The target is ferrous iron transport protein A from a Calditrichota bacterium, possibly just one domain of it. The binding site is a strand with a helix and loops alongside, and the binder is an 82-residue minibinder.

Target sequence: MKTLNDLKPGEKATICGFADRDADMAYLMELGMMEGTTVTFVKSAPLGDPIEIDVRGYHLSLRRSRARAIQVAG

Starting binder: GRDVIIRATVDRNGRISIDFSDPELALEMIVVVQKERGRLVVKVMVLGGPRRRPGRPPGEPAPIEVLSETPNSITVRVDLDQ

Predicted starting complex, target first:
């Protein structure tokens, strides 16, 4: 399953599912990270983690282990 | 405490970047940056569940202290134990 963690800088993909629905994921969904939403991978931090994502004008940083729970199609 | 300094900047093309003073503590949070009325706004969600942060309701963003702010940058401090 392709996830947000598999994207490269500048790559866009559409969210198609979530492997995990805990409180952190609920917060992201309130920000608009839900099925059908297009996201852009911006970059990773110098040590490779966390990553930065653009979602509908919000810019966010999250760890790769969390990004692996966000399924995408592109 | 466990303090992290977070600096968000916007470049000439309107692209936002986030930098952390502590790369390991950066993994314990979700940081959200957006422009509101020409200013950068930062919100931080500390990961790891509500009982590890006594006194803070579950799902509530962590308190932040703004250390400096310009039209194109904001620097905040977050104590992950508050």

In the starting model, binder Val31 and Val33 pair backbone to backbone with target Ser61 and His59. To one side lie the target's helical Asp24, Tyr27 and Leu28. To the other are its Lys43, Glu52 and a loop carrying Asp49 and Pro50. All structures and outcomes here are computed, with no experiment behind them. Each design is compared with the baseline, meaning the best one so far.

## Design 1: Ile18→Arg

We substitute Ile18→Arg in the binder's second strand, and the predicted outcome is a large decline in binding. Isoleucine packs against target Glu52 and His59, with a backbone hydrogen bond to Glu52. Arginine gains a salt bridge to target Asp54 and a hydrogen bond to His59, but it leaves Glu52 and the binder docks differently. The new charge pair apparently cannot make up for the original fit.

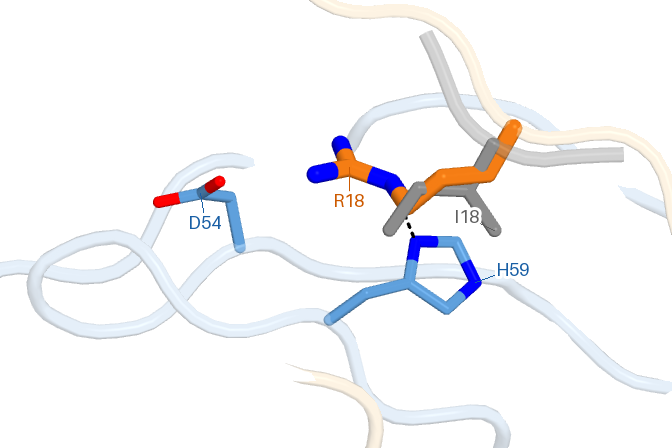
Ile18→Arg near target Asp54 and His59, with the old binder laid onto the new pose, the old side chain gray, the new one orange and target residues blue. Only one of the repeated predictions is pictured each time, with dashes for its possible hydrogen bonds; the discussion ignores those that don't recur across predictions.

## Design 2: Ser17→Ala

Predicted affinity after Ser17→Ala stands about level with the baseline. Serine hydrogen-bonds to target Lys43, whereas alanine only grazes Lys43 and Glu52. That bond seems to be worth little, perhaps because water can serve lysine equally well. We keep serine.

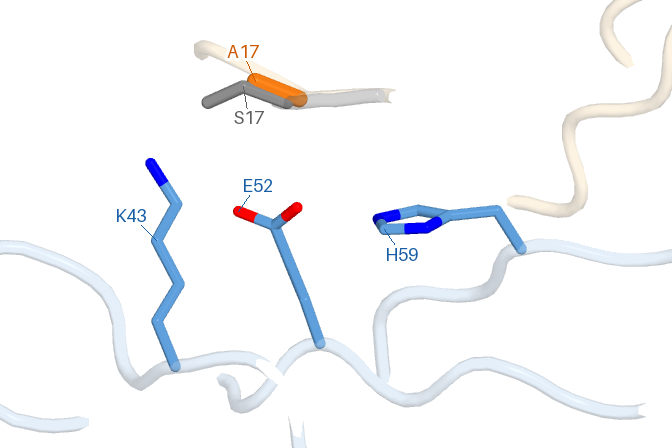
Ser17→Ala with target Lys43, Glu52 and His59.

## Design 3: Met29→Glu

If we introduce Met29→Glu, the model gives much looser binding. Both residues, in the binder's third strand, merely brush target Ser61 and Leu62. Elsewhere, binder Val32 loses target Tyr27, while new polar contacts form to target Lys43 and Asp24. These changes don't readily explain so large a drop, though a charge may be unwelcome this near the paired strands.

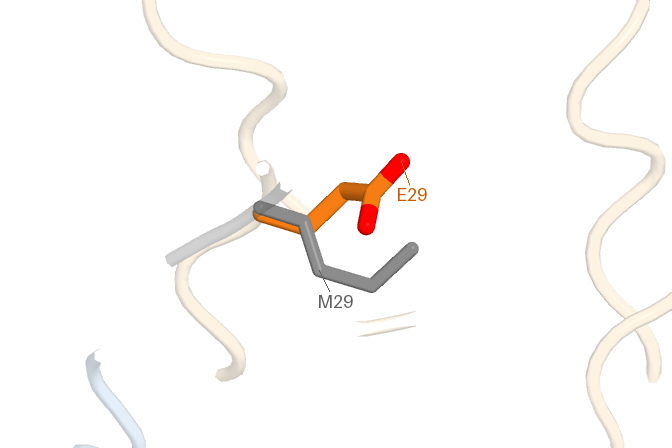
Met29→Glu, with no target residue close enough to draw.

## Design 4: Gln34→Arg

With Gln34→Arg, the predicted result is an improvement. Both side chains, in the third strand, lie against target Tyr58, and arginine's flat, charged tip is generally a good partner for an aromatic ring.

Farther away, target Lys43 gains a hydrogen bond to the backbone of binder Ile18 and a salt bridge to binder Asp19. Binder Phe20 reaches target Pro50, while binder Pro23 leaves target Leu47. Design 3 gains the same Lys43 contacts, so they alone don't guarantee a benefit. This becomes the baseline.

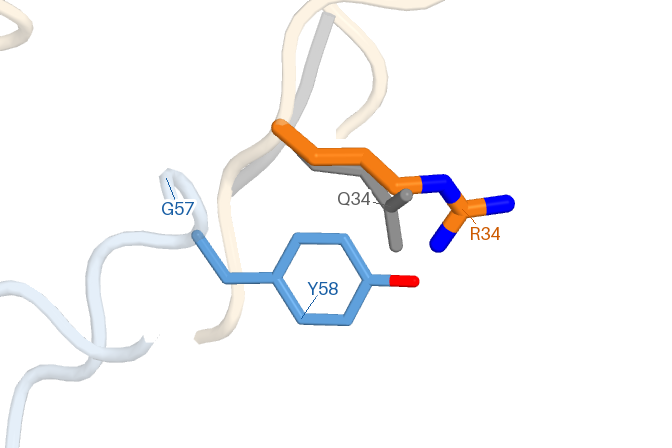
Gln34→Arg beside target Gly57 and Tyr58.

## Design 5: Leu27→Gln

Computed affinity after Leu27→Gln falls far below the baseline. Leucine, on the binder's helix, rests against target Asp49, Pro50 and Arg63, and its backbone hydrogen-bonds to Arg63. Glutamine keeps only the Asp49 contact, and the bond from binder Ile18 to target Lys43 also goes. Despite its charged neighbors, this spot seems to prefer a hydrocarbon that covers the proline ring.

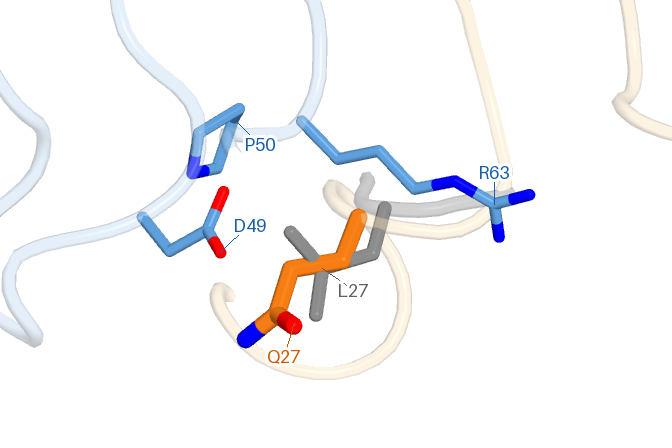
Leu27→Gln among target Asp49, Pro50 and Arg63.

## Design 6: Ala26→Leu

Put in Ala26→Leu, and expected binding is much weaker. Alanine's methyl group, also on the helix, sits against target Pro50. With leucine, the complex has no reliably predicted arrangement, so there are no new contacts to interpret. Lack of room is a plausible cause.

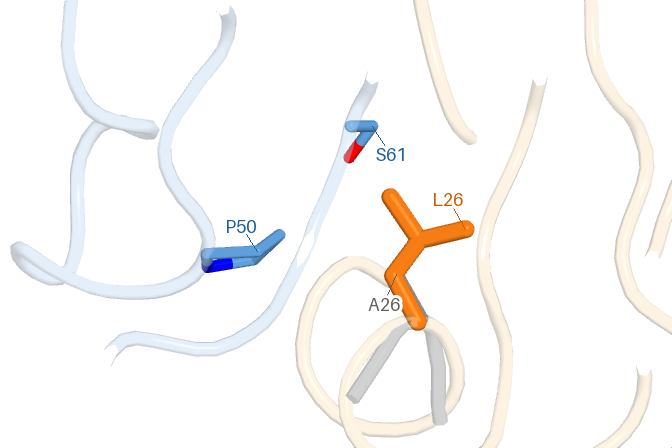
Ala26→Leu with target Pro50 and Ser61.

## Design 7: Ala26→Lys

Here the substitution is Ala26→Lys, and predicted binding declines sharply. The Pro50 contact gives way to a backbone hydrogen bond with target Arg63, and the binder shifts. Its Glu28 picks up target Leu62 and Arg63, but its Ile16 and Ser17 lose target His59 and Lys43. Since leucine and lysine both fare badly, size is the likely problem.

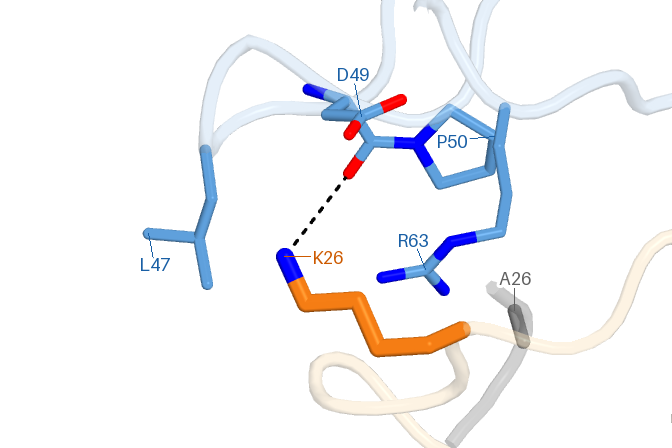
Ala26→Lys near target Leu47, Asp49, Pro50 and Arg63.

## Design 8: Ile18→Glu + Leu27→Arg

Modelled affinity after Ile18→Glu + Leu27→Arg stands well below the baseline. Each new residue meets its own charge: binder Glu18 is close to target Glu52, and binder Arg27 is close to target Arg63 and off Pro50. The binder's hydrogen bonds and salt bridge to target Lys43 also disappear. Repulsion could contribute at either position, but this design cannot separate them.

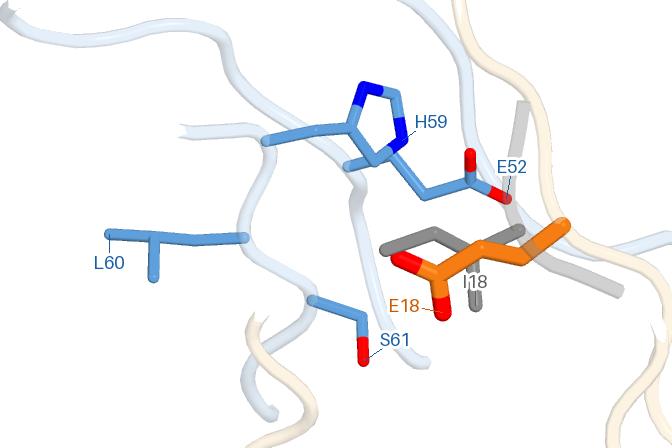
Ile18→Glu, one of the two substitutions, with target Glu52, His59, Leu60 and Ser61.

## Design 9: Ile18→His

If we introduce Ile18→His, we see far looser binding in the prediction. Histidine still touches target Glu52 and adds a hydrogen bond to Ser61. However, it gives up the His59 packing and the backbone bonds to Lys43 and Glu52, and binder Ser17 and Asp19 let go of Lys43 too. A polar ring seems a poor replacement for isoleucine in holding this strand against the target.

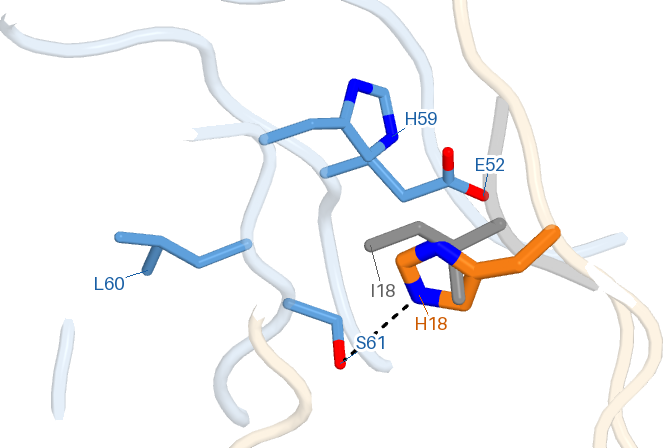
Ile18→His with target Glu52, His59, Leu60 and Ser61.

## Design 10: Leu27→Tyr + Ile30→Tyr

The binder receives Leu27→Tyr + Ile30→Tyr, and the computed outcome is a steep decline. Binder Tyr27 keeps leucine's contacts and adds a hydrogen bond to the backbone of target Asp49. At position 30, isoleucine touches target Tyr27 and Leu28, whereas tyrosine spreads across Asp24, Leu28, Leu62 and Arg66, hydrogen-bonding to the last.

Meanwhile, binder Phe20 loses target Pro50, and binder Ile18 loses its bond to target Lys43. The extra bulk may disturb the wider fit, though neither ring can be singled out.

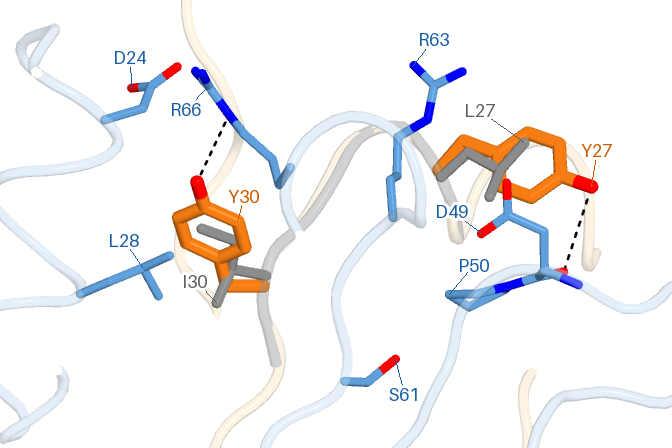
Leu27→Tyr + Ile30→Tyr with target Asp24, Leu28, Asp49, Pro50, Ser61, Arg63 and Arg66.

## Design 11: Ile18→Met + Phe20→Tyr

After Ile18→Met + Phe20→Tyr, predicted affinity is far under the baseline. Methionine packs against target Glu52, His59 and Ser61 but lacks isoleucine's backbone bonds. Tyrosine trades phenylalanine's packing on target Pro50 and Ser61 for a hydrogen bond to Ser61. Binder Ala26 also leaves Pro50, and the Lys43 contacts vanish. Isoleucine's strand-favoring branched shape may matter, or the added hydroxyl may be disruptive, or both.

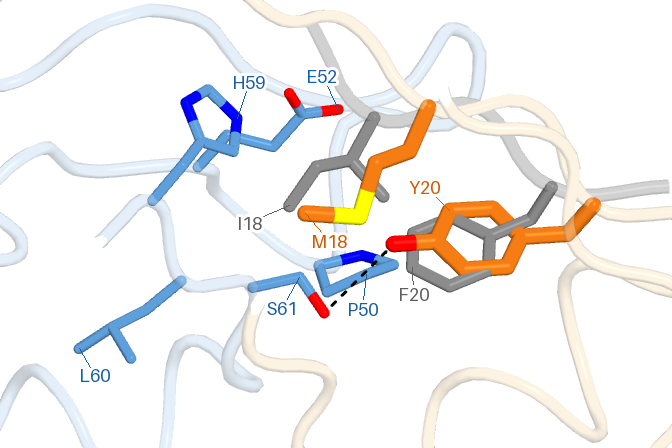
Ile18→Met + Phe20→Tyr with target Pro50, Glu52, His59, Leu60 and Ser61.

## Design 12: Leu47→Val + Gly55→Lys

Introduce Leu47→Val + Gly55→Lys, and we get tighter predicted binding. Both lie in a binder loop. Valine touches target Asp24 as leucine does, and neither glycine nor lysine has a lasting contact with the target. The contacts don't explain the gain, and neither substitution can take the credit alone. Both join Arg34 in the baseline.

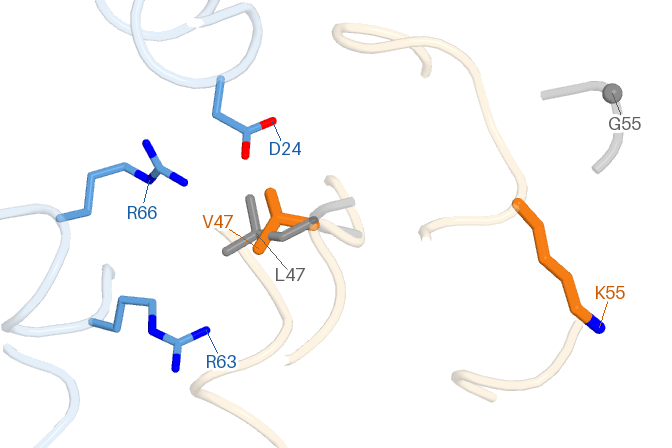
Leu47→Val + Gly55→Lys with target Asp24, Arg63 and Arg66.

## Design 13: Arg53→Pro

We make Arg53→Pro in the same loop, and predicted binding is essentially unchanged. Neither residue engages the target consistently, which may be why removing a charge and stiffening the backbone matter so little. Arginine stays.

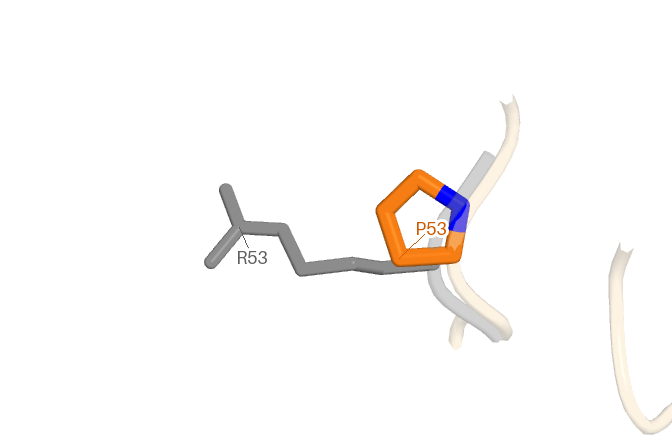
Arg53→Pro, with no target residue near enough to show.

## Design 14: Leu27→Asp

Expected affinity after Leu27→Asp sits far below the baseline. Aspartate looks like a natural partner for target Arg63, and it keeps the packing and backbone bond there, but no salt bridge forms. It loses target Asp49 and Pro50, and binder Ile18 and Asp19 lose their bonds to target Lys43. As with glutamine, a polar group appears unable to replace leucine's packing.

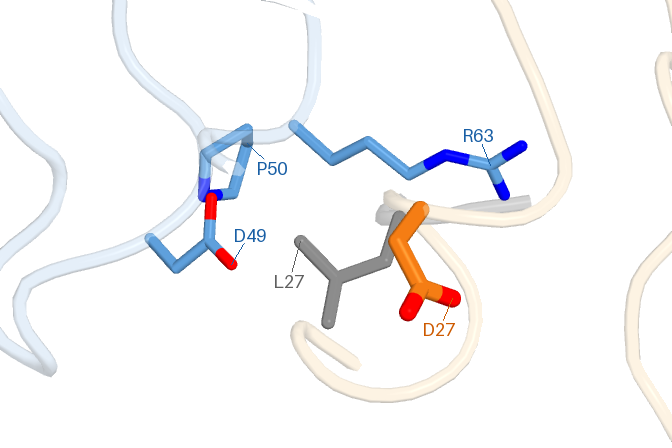
Leu27→Asp among target Asp49, Pro50 and Arg63.

## Design 15: Ile5→Thr + Leu27→Gln

If we introduce Ile5→Thr + Leu27→Gln, modelled binding is much looser. Position 5, in the binder's first strand, has no persistent target contact either way. Glutamine keeps the backbone bond to target Arg63 this time, but again loses the packing on Pro50 and Arg63. Design 5 suggests that glutamine is enough to cause the drop.

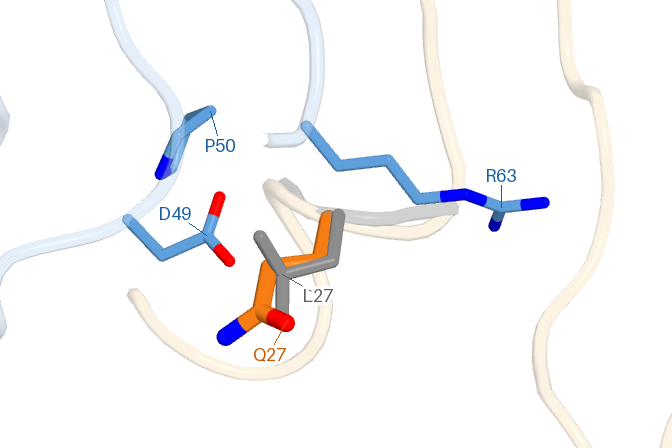
Leu27→Gln, one substitution of the pair, with target Asp49, Pro50 and Arg63.

## Design 16: Ile18→Glu

The substitution is Ile18→Glu alone, and the predicted outcome is a large decline. Glutamate retains isoleucine's packing and backbone bonds and adds a hydrogen bond to target Ser61, while binder Ser17 loses target Lys43. It also puts a negative charge next to target Glu52. Repulsion probably contributes, but given arginine and histidine, the broader lesson seems to be that polar side chains fit poorly here.

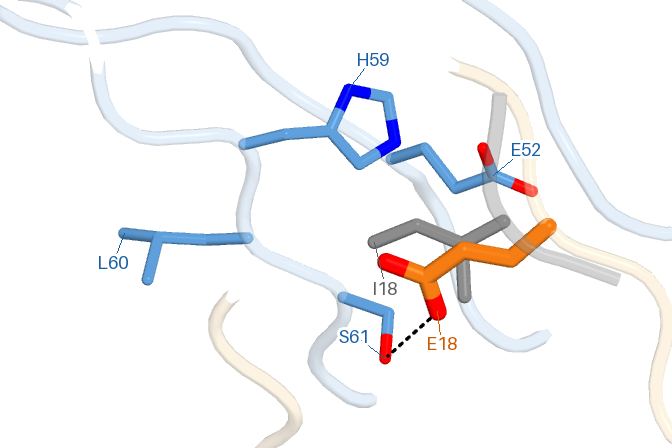
Ile18→Glu with target Glu52, His59, Leu60 and Ser61.

## Design 17: Asn13→Arg

Predicted affinity after Asn13→Arg is roughly level with the baseline. This binder loop position makes no regular target contact before or after, so the new charge presumably has nothing to act on. Asparagine stays.

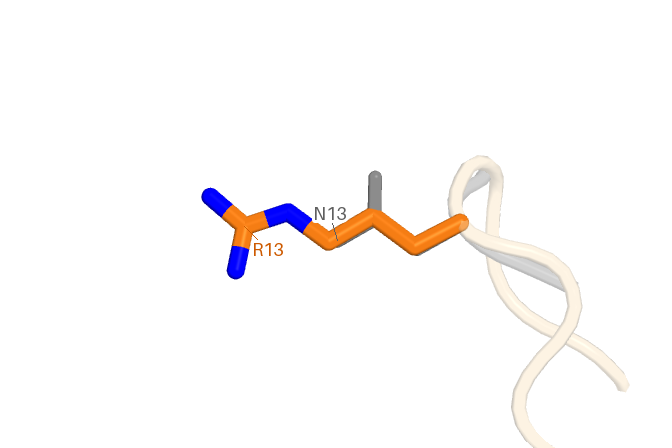
Asn13→Arg, with no target residue within drawing range.

## Design 18: Met45→Val

With Met45→Val, computed binding holds about steady. Methionine, in the binder's fourth strand, touches target Asp24 and Tyr27. Valine reaches only Tyr27, which binder Ile30 now touches as well, so a shorter hydrophobic side chain seems adequate. The baseline keeps methionine.

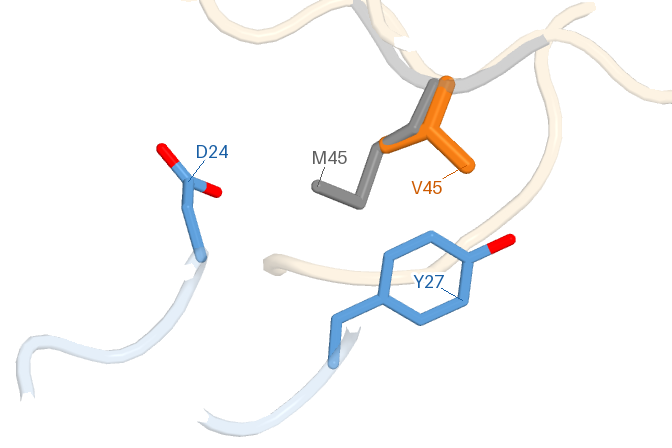
Met45→Val beside target Asp24 and Tyr27.

## What the target wants

The best overall is design 12, carrying Gln34→Arg + Leu47→Val + Gly55→Lys. It is predicted to bind far better than the start, with a confidently modelled interface.

Final binder: GRDVIIRATVDRNGRISIDFSDPELALEMIVVVRKERGRLVVKVMVVGGPRRRPKRPPGEPAPIEVLSETPNSITVRVDLDQ

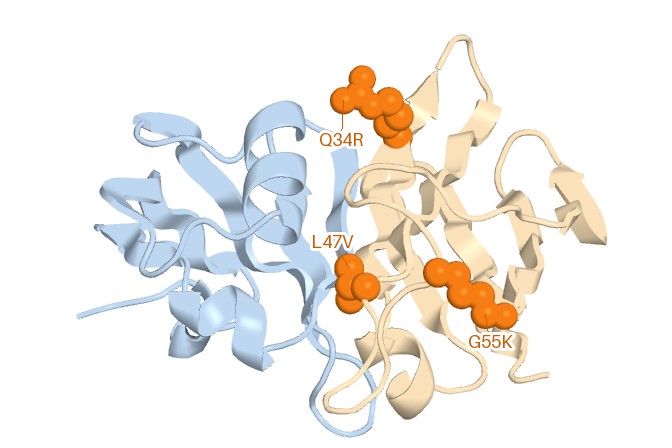
The final complex, with the target pale blue, the binder pale orange and side chains that differ from the start as orange spheres.

The preferred models pair the backbone of binder Val31 and Val33 with target Ser61 and His59, and hold binder residues 16 to 19 against target His59, Glu52 and Lys43. The predictions favor a branched hydrophobic isoleucine at binder position 18, a small alanine at 26 against target Pro50, and leucine at 27 across target Asp49, Pro50 and Arg63. They also favor arginine at 34 on target Tyr58, and Val47 with Lys55 as a pair. Binder Phe20 and Ile30 supply further packing, though neither is tested alone.

Binder positions 13, 17, 45 and 53 tolerate the substitutions tried. The predictions argue against bulk at 26, polar or charged side chains at 18 and 27, glutamate at 29, and giving up close packing for an extra hydrogen bond or salt bridge.